An antibody Fv against the UPF0342 protein lwe2240

The surface covered by the antibody in this study belonged to lwe2240, a UPF0342 protein from Listeria welshimeri serovar 6b. It was mostly helical, with a short loop between helices, and it mixed hydrophobic side chains with many glutamines and acidic residues. All structures and binding effects described here were computed, and none was measured.

The target sequence was: MAVNIYDLAHDLDKGIRETPEFLSLQDAYREVNENADAKAKFERFRDVQVTIQEKQMTGQEIDDETVNVAQEVAQEVQENELIVKLMEKEQAMSTIINDLNRIIMTPLQDLYNVSND

The starting Fv was: VH: QVQLVQSGAEVKKPGASVKVSCKASGYTFGEFAIHWVRQAPGQGLEWVGWISIKQPKTFYAQKFRGRVTMTRDTSISTAYMELSRLRSDDTAVYYCARPTSSYFGILLEYWGRGTLVTVSS VL: QAVLTQPPSVSGAPGQRVTISCTGSSSNINKGSLVHWYQQLPGTAPKLLIYGNFFRPSGVPDRFSGSKSGTSASLAITGLQAEDEADYYCQSHLIRERQNVFGGGTQLTVL

Backbone model:
């Protein structure tokens, strides 16, 4: 094996799992999944949002019923404290993932003098 | 860190065209759209349109349809906005912006510093 | 054609609370809508301040808060500070129209 870069990637995986952000996300996710009403609302919201994003990205028409359902489920999830907490933790984790991607990309950015001021 | 680096200021005459570039770094370029927003001097933000990078697909504000073209070059991670038949009221700072991956719809988390386009005779 | 209406200006003294309204119609702000807020300091690009009606990105102080009721959204700033002097914009996305709509902007002056 010429490179241990994948050993480092596994160390990163372990590190992510130990962050306060991941542990908080894990707790929030469990709380939603243990509440049948919250789980059902969150899954419905996620499915509708994925559908809308796909249609917007591909230029497909979004009918009135889909828009109405999206508005209904968005309101329902924003009124649910367990789901709001989960969404906050997901956003916090997304920030960390974005930061890690930025760090991973720096060798190529440095080599090509791309975007470093 | 996500960065969007835009081309420099442009001075154009009425009737000309301008093409503004937006070079993205710090993320996988094809996985996010690029939006364009302009701001005339002393005025508010005005959405111009967006391009999904992969397909690609474009969606323009009605006001600009027929005059704006959004393109990209994935080999250099760069998005472009070209505005034709320029008028003096097209004088503005033109921003590119990238949405975030979120359940919260279209929110523009990362912005370029803007490109001033001045249209004068 | 969708337009979000903001007051052109608001002002407050240091330490005070100010609110900035963002009013639409039922077609662009309704009970399922997600409203975002941007802060623009003089000479800079806008910065995301509030998303999804009331969430704060990392690094935004908790004295900034958002809310939504009916066809109106509101940004509240408590403990007003000199550095809060900026322009503030609301934004929504019109799913059916595939359009983003900004408010006209509000200039906040700290007295």
């Amino acid at each position: 094996m010429a490179v241990n870069i994948y050993d480092l990637a596994h160390d990163l995986d372990k590190g992510i799992r130990e962050t306060p952000e991941f542990l908080s996300l894990q707790d929030a996710y469990r709380e939603v999944n243990e509440n049948a009403d919250a789980k059902a609302k969150f899954e419905r919201f996620r499915d509708v949002q994925v559908t809308i994003q796909e249609k917007q990205m591909t230029g497909q028409e979004i009918d009135d019923e889909t828009v109405n359902v999206a508005q209904e489920v968005a309101q329902e999830v924003q009124e649910n404290e367990l789901i709001v907490k989960l969404m906050e933790k997901e956003q916090a984790m997304s920030t960390i993932i974005n930061d890690l991607n930025r760090i991973i990309m720096t060798p190529l950015q440095d080599l090509y003098n791309v975007s470093n001021d | 860190q996500v960065q969007l680096v835009q081309s420099g200021a442009e001075v154009k005459k009425p009737g000309a065209s301008v093409k503004v570039s937006c070079k993205a770094s710090g993320y996988t370029f094809g996985e996010f759209a690029i939006h364009w927003v302009r701001q005339a001097p002393g005025q508010g933000l005005e959405w111009v349109g967006w391009i999904s990078i992969k397909q690609p697909k474009t969606f323009y504000a009605q006001k600009f349809r027929g005059r704006v073209t959004m393109t990209r070059d994935t080999s250099i991670s760069t998005a472009y906005m070209e505005l034709s038949r320029l008028r003096s009221d097209d004088t503005a700072v033109y921003y590119c912006a990238r949405p975030t991956s979120s359940y919260f719809g279209i929110l523009l988390e990362y912005w370029g510093r803007g490109t001033l386009v001045t249209v004068s005779s | 054609q969708a337009v979000l209406t903001q007051p052109p200006s608001v002002s407050g003294a240091p330490g005070q609370r100010v609110t900035i309204s963002c009013t639409g119609s039922s077609s662009n702000i309704n009970k399922g809508s997600l409203v975002h807020w941007y802060q623009q300091l003089p000479g800079t690009a806008p910065k995301l301040l509030i998303y999804g009606n009331f969430f704060r990105p990392s690094g935004v102080p908790d004295r900034f808060s958002g809310s939504k009721s009916g066809t109106s959204a509101s940004l509240a700033i408590t403990g007003l500070q000199a550095e809060d002097e900026a322009d503030y914009y609301c934004q929504s996305h019109l799913i059916r129209e595939r359009q983003n709509v900004f408010g006209g902007g509000t200039q906040l002056t700290v007295l």

Residues were numbered sequentially along each chain. In each round, a script introduced mutations into the best design so far, called the baseline.

Round 1 made the light-chain mutations N30S in CDR-L1 and H93L in CDR-L3. The starting Fv could not be placed reliably on the target, so neither original residue had known partners. The variant ranked lower and was dropped. Its placement was also uncertain, leaving no structural explanation.

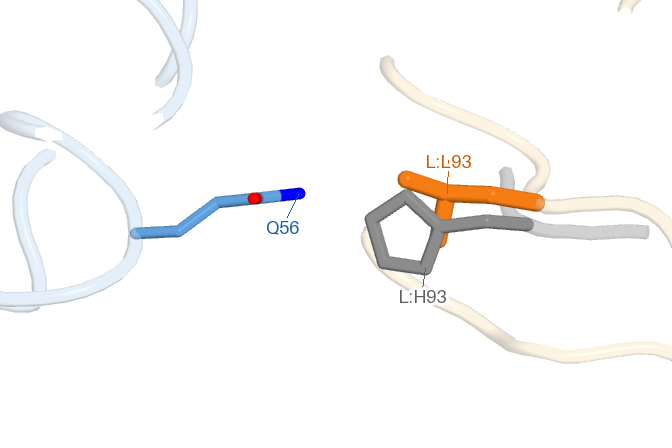
Light-chain H93L is shown with the old side chain in gray, the new one in orange and target Q56 in blue. These views use one predicted model apiece and draw its polar contacts as dashes; only those that persist from model to model count as bonds in the text.

Round 2 paired heavy-chain Y103R in CDR-H3 with light-chain I95L in CDR-L3, again with no dependable contacts to start from. Predicted binding was weaker, and the starting Fv remained the baseline. Trading an aromatic ring for a positive charge and shifting an aliphatic branch had left the binding mode unresolved.

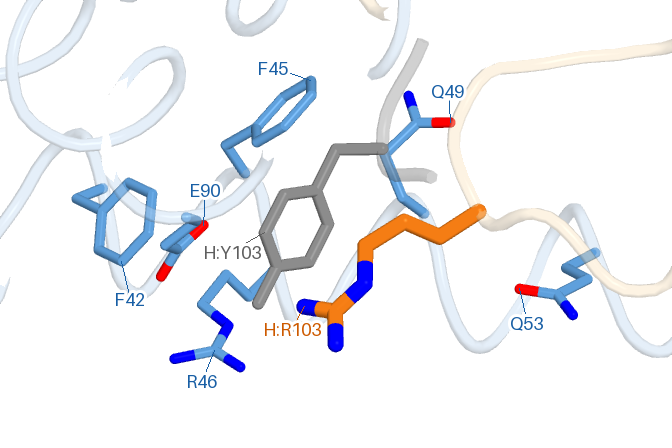
Heavy-chain Y103R is shown with target F42, F45, R46, Q49, Q53 and E90.

Round 3 combined heavy-chain Q55K in CDR-H2 and Y103R with light-chain R98Q in CDR-L3, all at positions without assignable partners. The set was expected to reduce affinity and was discarded. No trustworthy complex emerged to show why.

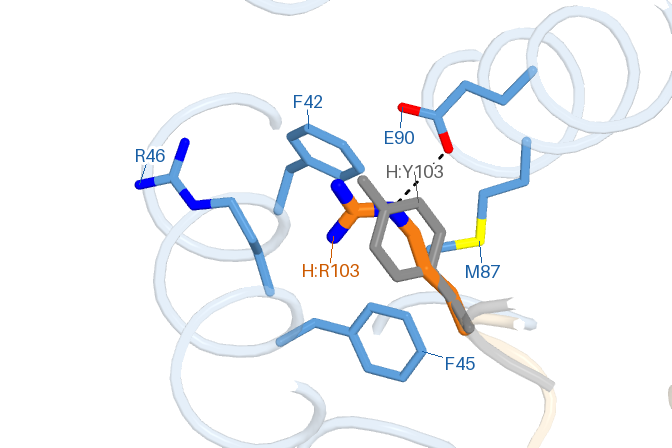
Heavy-chain Y103R is shown with target F42, F45, R46, M87 and E90.

Round 4 introduced heavy-chain S52V in CDR-H2 with light-chain N28K and L34F in CDR-L1. What the old residues touched was likewise unknown. This design ranked far higher and became the baseline. The Fv now had a defined position: heavy-chain V52 rested against target T58, and light-chain F34 lay against target F45, A74 and Q78. Light-chain K28 had no consistent partner. The ring and the valine methyl groups plausibly supplied nonpolar footholds at separate sites, although no single mutation could be credited.

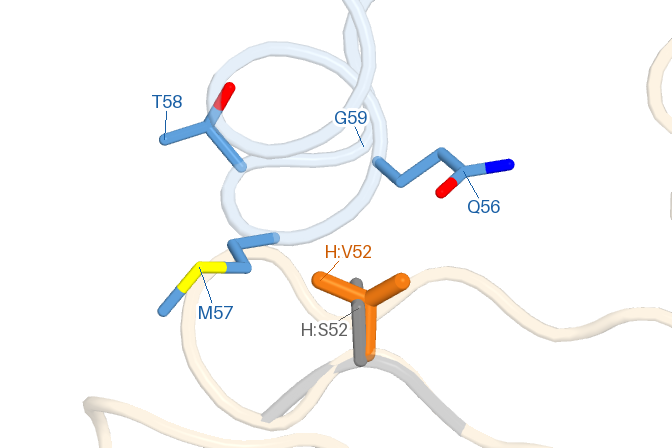
Heavy-chain S52V is shown with target Q56, M57, T58 and G59, with the old binder laid onto the new pose.

Round 5 tested heavy-chain Q55T and K57R with light-chain R56S in CDR-L2. Heavy-chain Q55 had hydrogen-bonded to the backbone of target T58, while heavy-chain K57 had bonded to the backbone of target G59 and formed a salt bridge with target E61. The backbone of light-chain R56 had bonded to target Q91. Predicted binding was essentially unchanged, so the baseline stayed. Heavy-chain R57 reproduced the lysine's interactions, heavy-chain T55 exchanged the hydrogen bond for packing, and light-chain S56 lost contact. New aromatic packing elsewhere may have offset the losses.

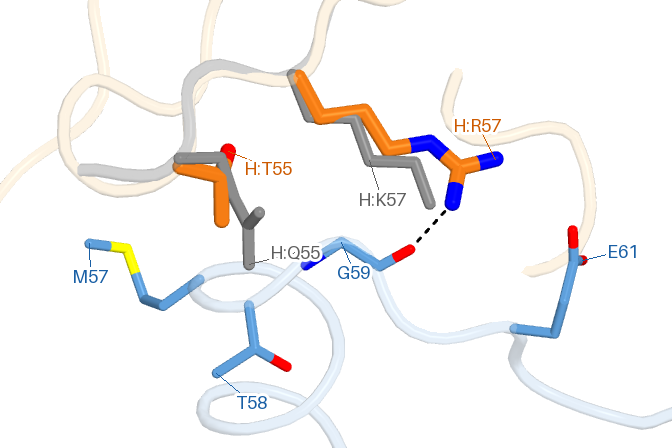
Heavy-chain K57R and Q55T are shown with target M57, T58, G59 and E61, with the old binder laid onto the new pose.

Round 6 joined heavy-chain Q55K and Y103R to light-chain H93F. Heavy-chain Q55 had bonded to target T58, heavy-chain Y103 had leaned on target F45, R46 and Q49, and light-chain H93 had hydrogen-bonded to target Q56. The variant ranked about level with the baseline and was not kept. Heavy-chain R103 lay against target F45 and M87 and formed a salt bridge with target E90, but the other new side chains only grazed the former partners. The ion pair and the lost hydrogen bonds may have roughly cancelled.

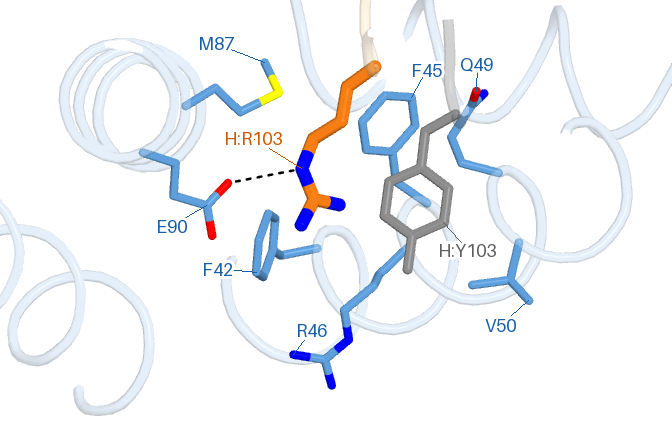
Heavy-chain Y103R is shown among target residues including F45, R46, Q49, M87 and E90.

Round 7 made heavy-chain S101V, at a CDR-H3 serine with no regular partner, and light-chain N53A, at a CDR-L2 asparagine hydrogen-bonded to target Q78. Predicted binding weakened, and both were set aside. Heavy-chain V101 only brushed target Q53, and light-chain A53 scarcely reached target Q78. A methyl group cannot replace an amide's hydrogen bond, which offered a likely, though not isolated, cause.

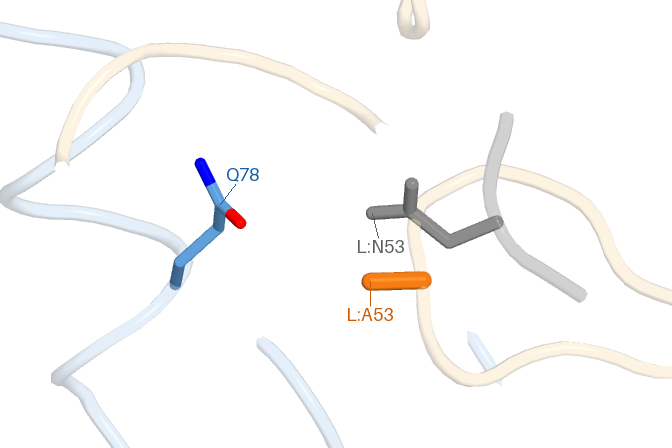
Light-chain N53A is shown with target Q78.

Round 8 combined heavy-chain Y103R with light-chain F34W. The tyrosine had contacted target F45, R46 and Q49, and the phenylalanine target F45, A74 and Q78. The pair was expected to enhance affinity and was carried forward. Heavy-chain R103 retained packing with target F45 and Q49 while forming a salt bridge with target E90, and light-chain W34 added target V77 to the earlier partners. Nearby, the backbones of heavy-chain A33 and target M57 became hydrogen-bonded. The larger indole probably covered the nonpolar patch more fully, while arginine offered both packing surface and a complementary charge. Their separate shares remained unknown.

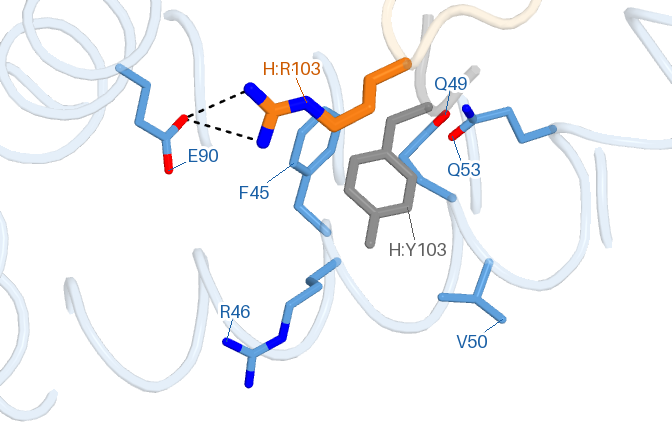
Heavy-chain Y103R is shown with target F45, R46, Q49, V50, Q53 and E90.

Round 9 tried heavy-chain K54L in CDR-H2 with light-chain W34F and I95L. The lysine had no lasting contact, the tryptophan had covered target F45, A74, V77 and Q78, and the isoleucine had touched target V67 and Q71. Predicted binding was probably weaker, and the baseline was retained. Light-chain F34 no longer reached target V77, light-chain L95 kept only target V67, and light-chain R98 lost its salt bridges. Any of these losses could have contributed.

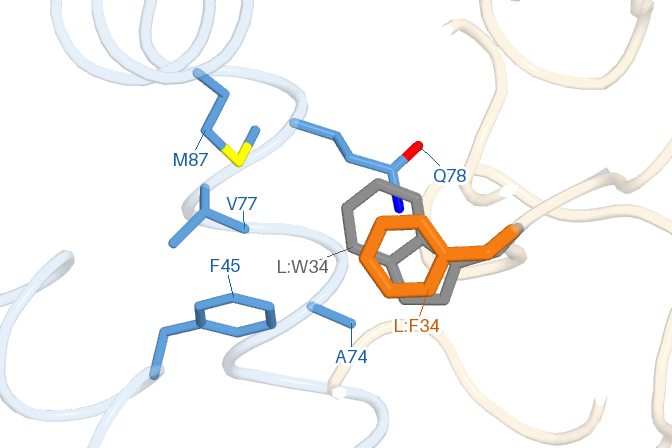
Light-chain W34F is shown with target F45, A74, V77, Q78 and M87.

Round 10 paired heavy-chain Q55K with light-chain N30S. In this baseline the glutamine had no stable partner, and the asparagine just skimmed target Q71. The variant ranked lower and was rejected. Heavy-chain K55 made marginal contact with target T58, and light-chain S30 made none that persisted. The Fv shifted, separating heavy-chain F32 and A33 from target M57 and T58. That movement may have mattered, since the local contacts explained little.

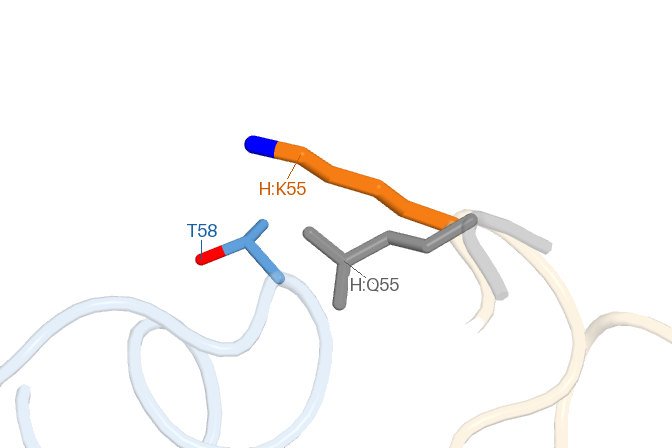
Heavy-chain Q55K is shown with target T58, with the old binder laid onto the new pose.

Round 11 brought together heavy-chain S101L and light-chain I95L and R98Q. The serine by now hydrogen-bonded to target Q53, and the isoleucine touched target V67 and Q71. The arginine formed salt bridges with target E61 and D64 and bonded to the backbone of target I62. The design ranked slightly higher and became the baseline. Heavy-chain L101 settled against target M57 and light-chain L95 against target I52 and V67, whereas light-chain Q98 hardly met target Q60 and E61. New hydrophobic packing may have narrowly outweighed the polar losses, as salt bridges must compete with water and often yield little net energy.

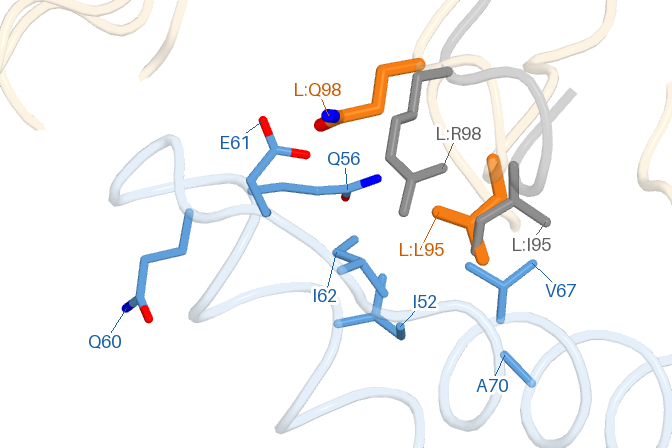
Light-chain I95L and R98Q are shown with target residues including I52, Q60, E61, I62 and V67.

Round 12 made heavy-chain V52N with light-chain W34F and F54I. The valine had touched target T58, the tryptophan the patch around target F45 and V77, and the CDR-L2 phenylalanine target V84 and E88. Expected affinity was about the same, and the mutations were not adopted. In a shifted complex, heavy-chain N52 bonded to the backbone of target T58 and contacted target G59. Light-chain F34 again missed target V77, while light-chain I54 met target M87 and E88. The new heavy-chain contacts perhaps compensated for the smaller light-chain residues.

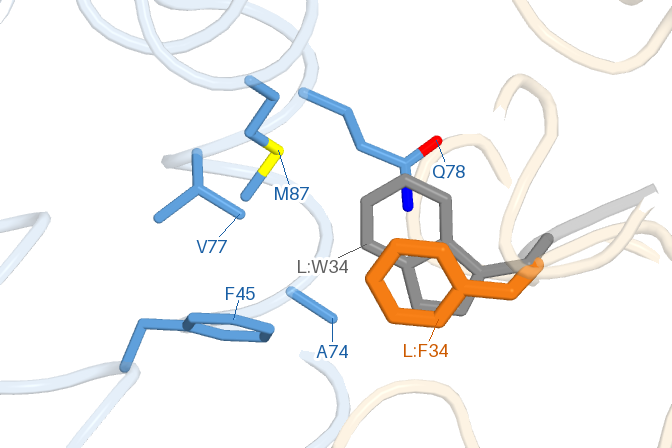
Light-chain W34F is shown beside target F45, A74, V77, Q78 and M87.

Round 13 combined heavy-chain K54L, at the unengaged lysine, with light-chain W34F, at the tryptophan spanning target F45, A74, V77 and Q78. Predicted binding was weaker, so the baseline stood. The leucine found no partner, and the phenylalanine fell short of target V77. Light-chain S33 and K68 also lost hydrogen bonds to target Q78, and heavy-chain R103 came close to the like-charged target R46. The smaller ring seemed the likelier cause, possibly because the indole also helped position its neighbors.

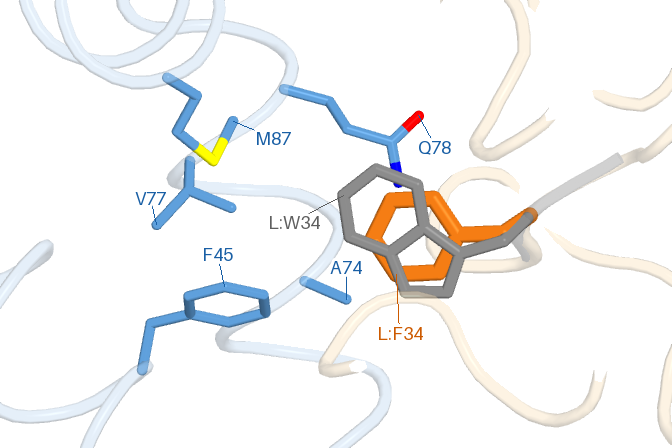
Target F45, A74, V77, Q78 and M87 are drawn around light-chain W34F.

Round 14 tested heavy-chain Q55Y with light-chain F54R and F55N. The glutamine had bonded to the backbone of target T58. Light-chain F54 had covered target V84 and E88, and light-chain F55 target M87, E88 and Q91. These mutations were expected to reduce affinity and were discarded. Heavy-chain Y55 moved onto target M57, light-chain R54 formed salt bridges with target E81 and E88, and light-chain N55 kept only target E88. The added ion pairs apparently could not repay the lost aromatic packing and the disturbed heavy-chain contacts.

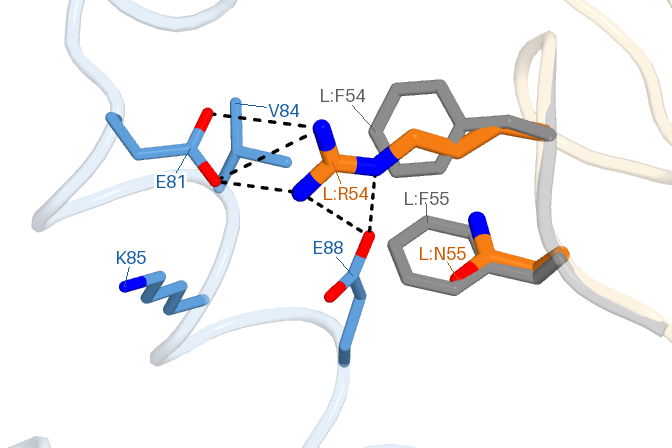
Light-chain F54R and F55N are shown with target E81, V84, K85 and E88, with the old binder laid onto the new pose.

Round 15 paired heavy-chain K54L with light-chain N30S, replacing a lysine without a regular partner and an asparagine that grazed target Q71. The ranking was little changed, and the baseline was kept. Neither new residue engaged the target, consistent with peripheral positions. This tolerance indirectly supported light-chain W34F as the costly mutation in round 13.

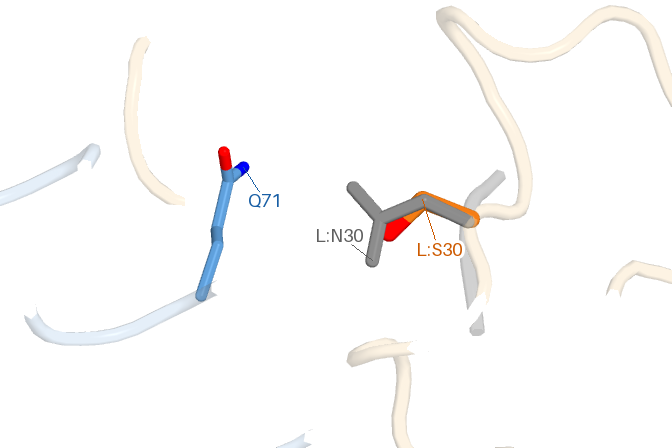
Light-chain N30S is shown with target Q71.

The best design overall came from round 11. It carried heavy-chain S52V, S101L and Y103R and light-chain N28K, L34W, I95L and R98Q. It ranked far higher than the starting Fv, and its interface was predicted with confidence.

Its sequence was: VH: QVQLVQSGAEVKKPGASVKVSCKASGYTFGEFAIHWVRQAPGQGLEWVGWIVIKQPKTFYAQKFRGRVTMTRDTSISTAYMELSRLRSDDTAVYYCARPTLSRFGILLEYWGRGTLVTVSS VL: QAVLTQPPSVSGAPGQRVTISCTGSSSKINKGSWVHWYQQLPGTAPKLLIYGNFFRPSGVPDRFSGSKSGTSASLAITGLQAEDEADYYCQSHLLREQQNVFGGGTQLTVL

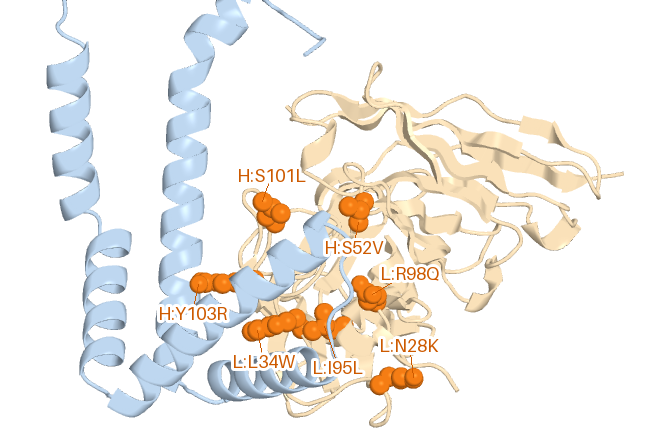
The whole final complex is shown with the target in pale blue, the binder in pale orange and the side chains that differ from the start as orange spheres.

The predictions favored hydrophobic contacts bordered by hydrogen bonds, though every preference was inferred from mutations made in groups. On the light chain, they favored a large aromatic residue at position 34, preferably tryptophan, over target F45, A74 and V77. Beside it, target Q78 was held by the backbones of light-chain G32 and S33 and the side chains of light-chain N53 and K68. Phenylalanines at light-chain 54 and 55 suited the helix bearing target V84, M87 and E88. An aliphatic residue at light-chain 95 suited target I52 and V67, with light-chain R96 pairing with target D64.

On the heavy chain, the favored arrangement placed leucine at 101 against target M57 and arginine at 103 across target F45 toward E90. CDR-H2 followed the target from Q56 to G59, with a compact residue such as valine at heavy-chain 52 and a glutamine at heavy-chain 55 able to bond to the target backbone. The predictions generally disfavored combinations that shrank the light-chain tryptophan, removed hydrogen bonds to target Q78, or exchanged the CDR-L2 rings for charged and polar side chains, even when new salt bridges formed.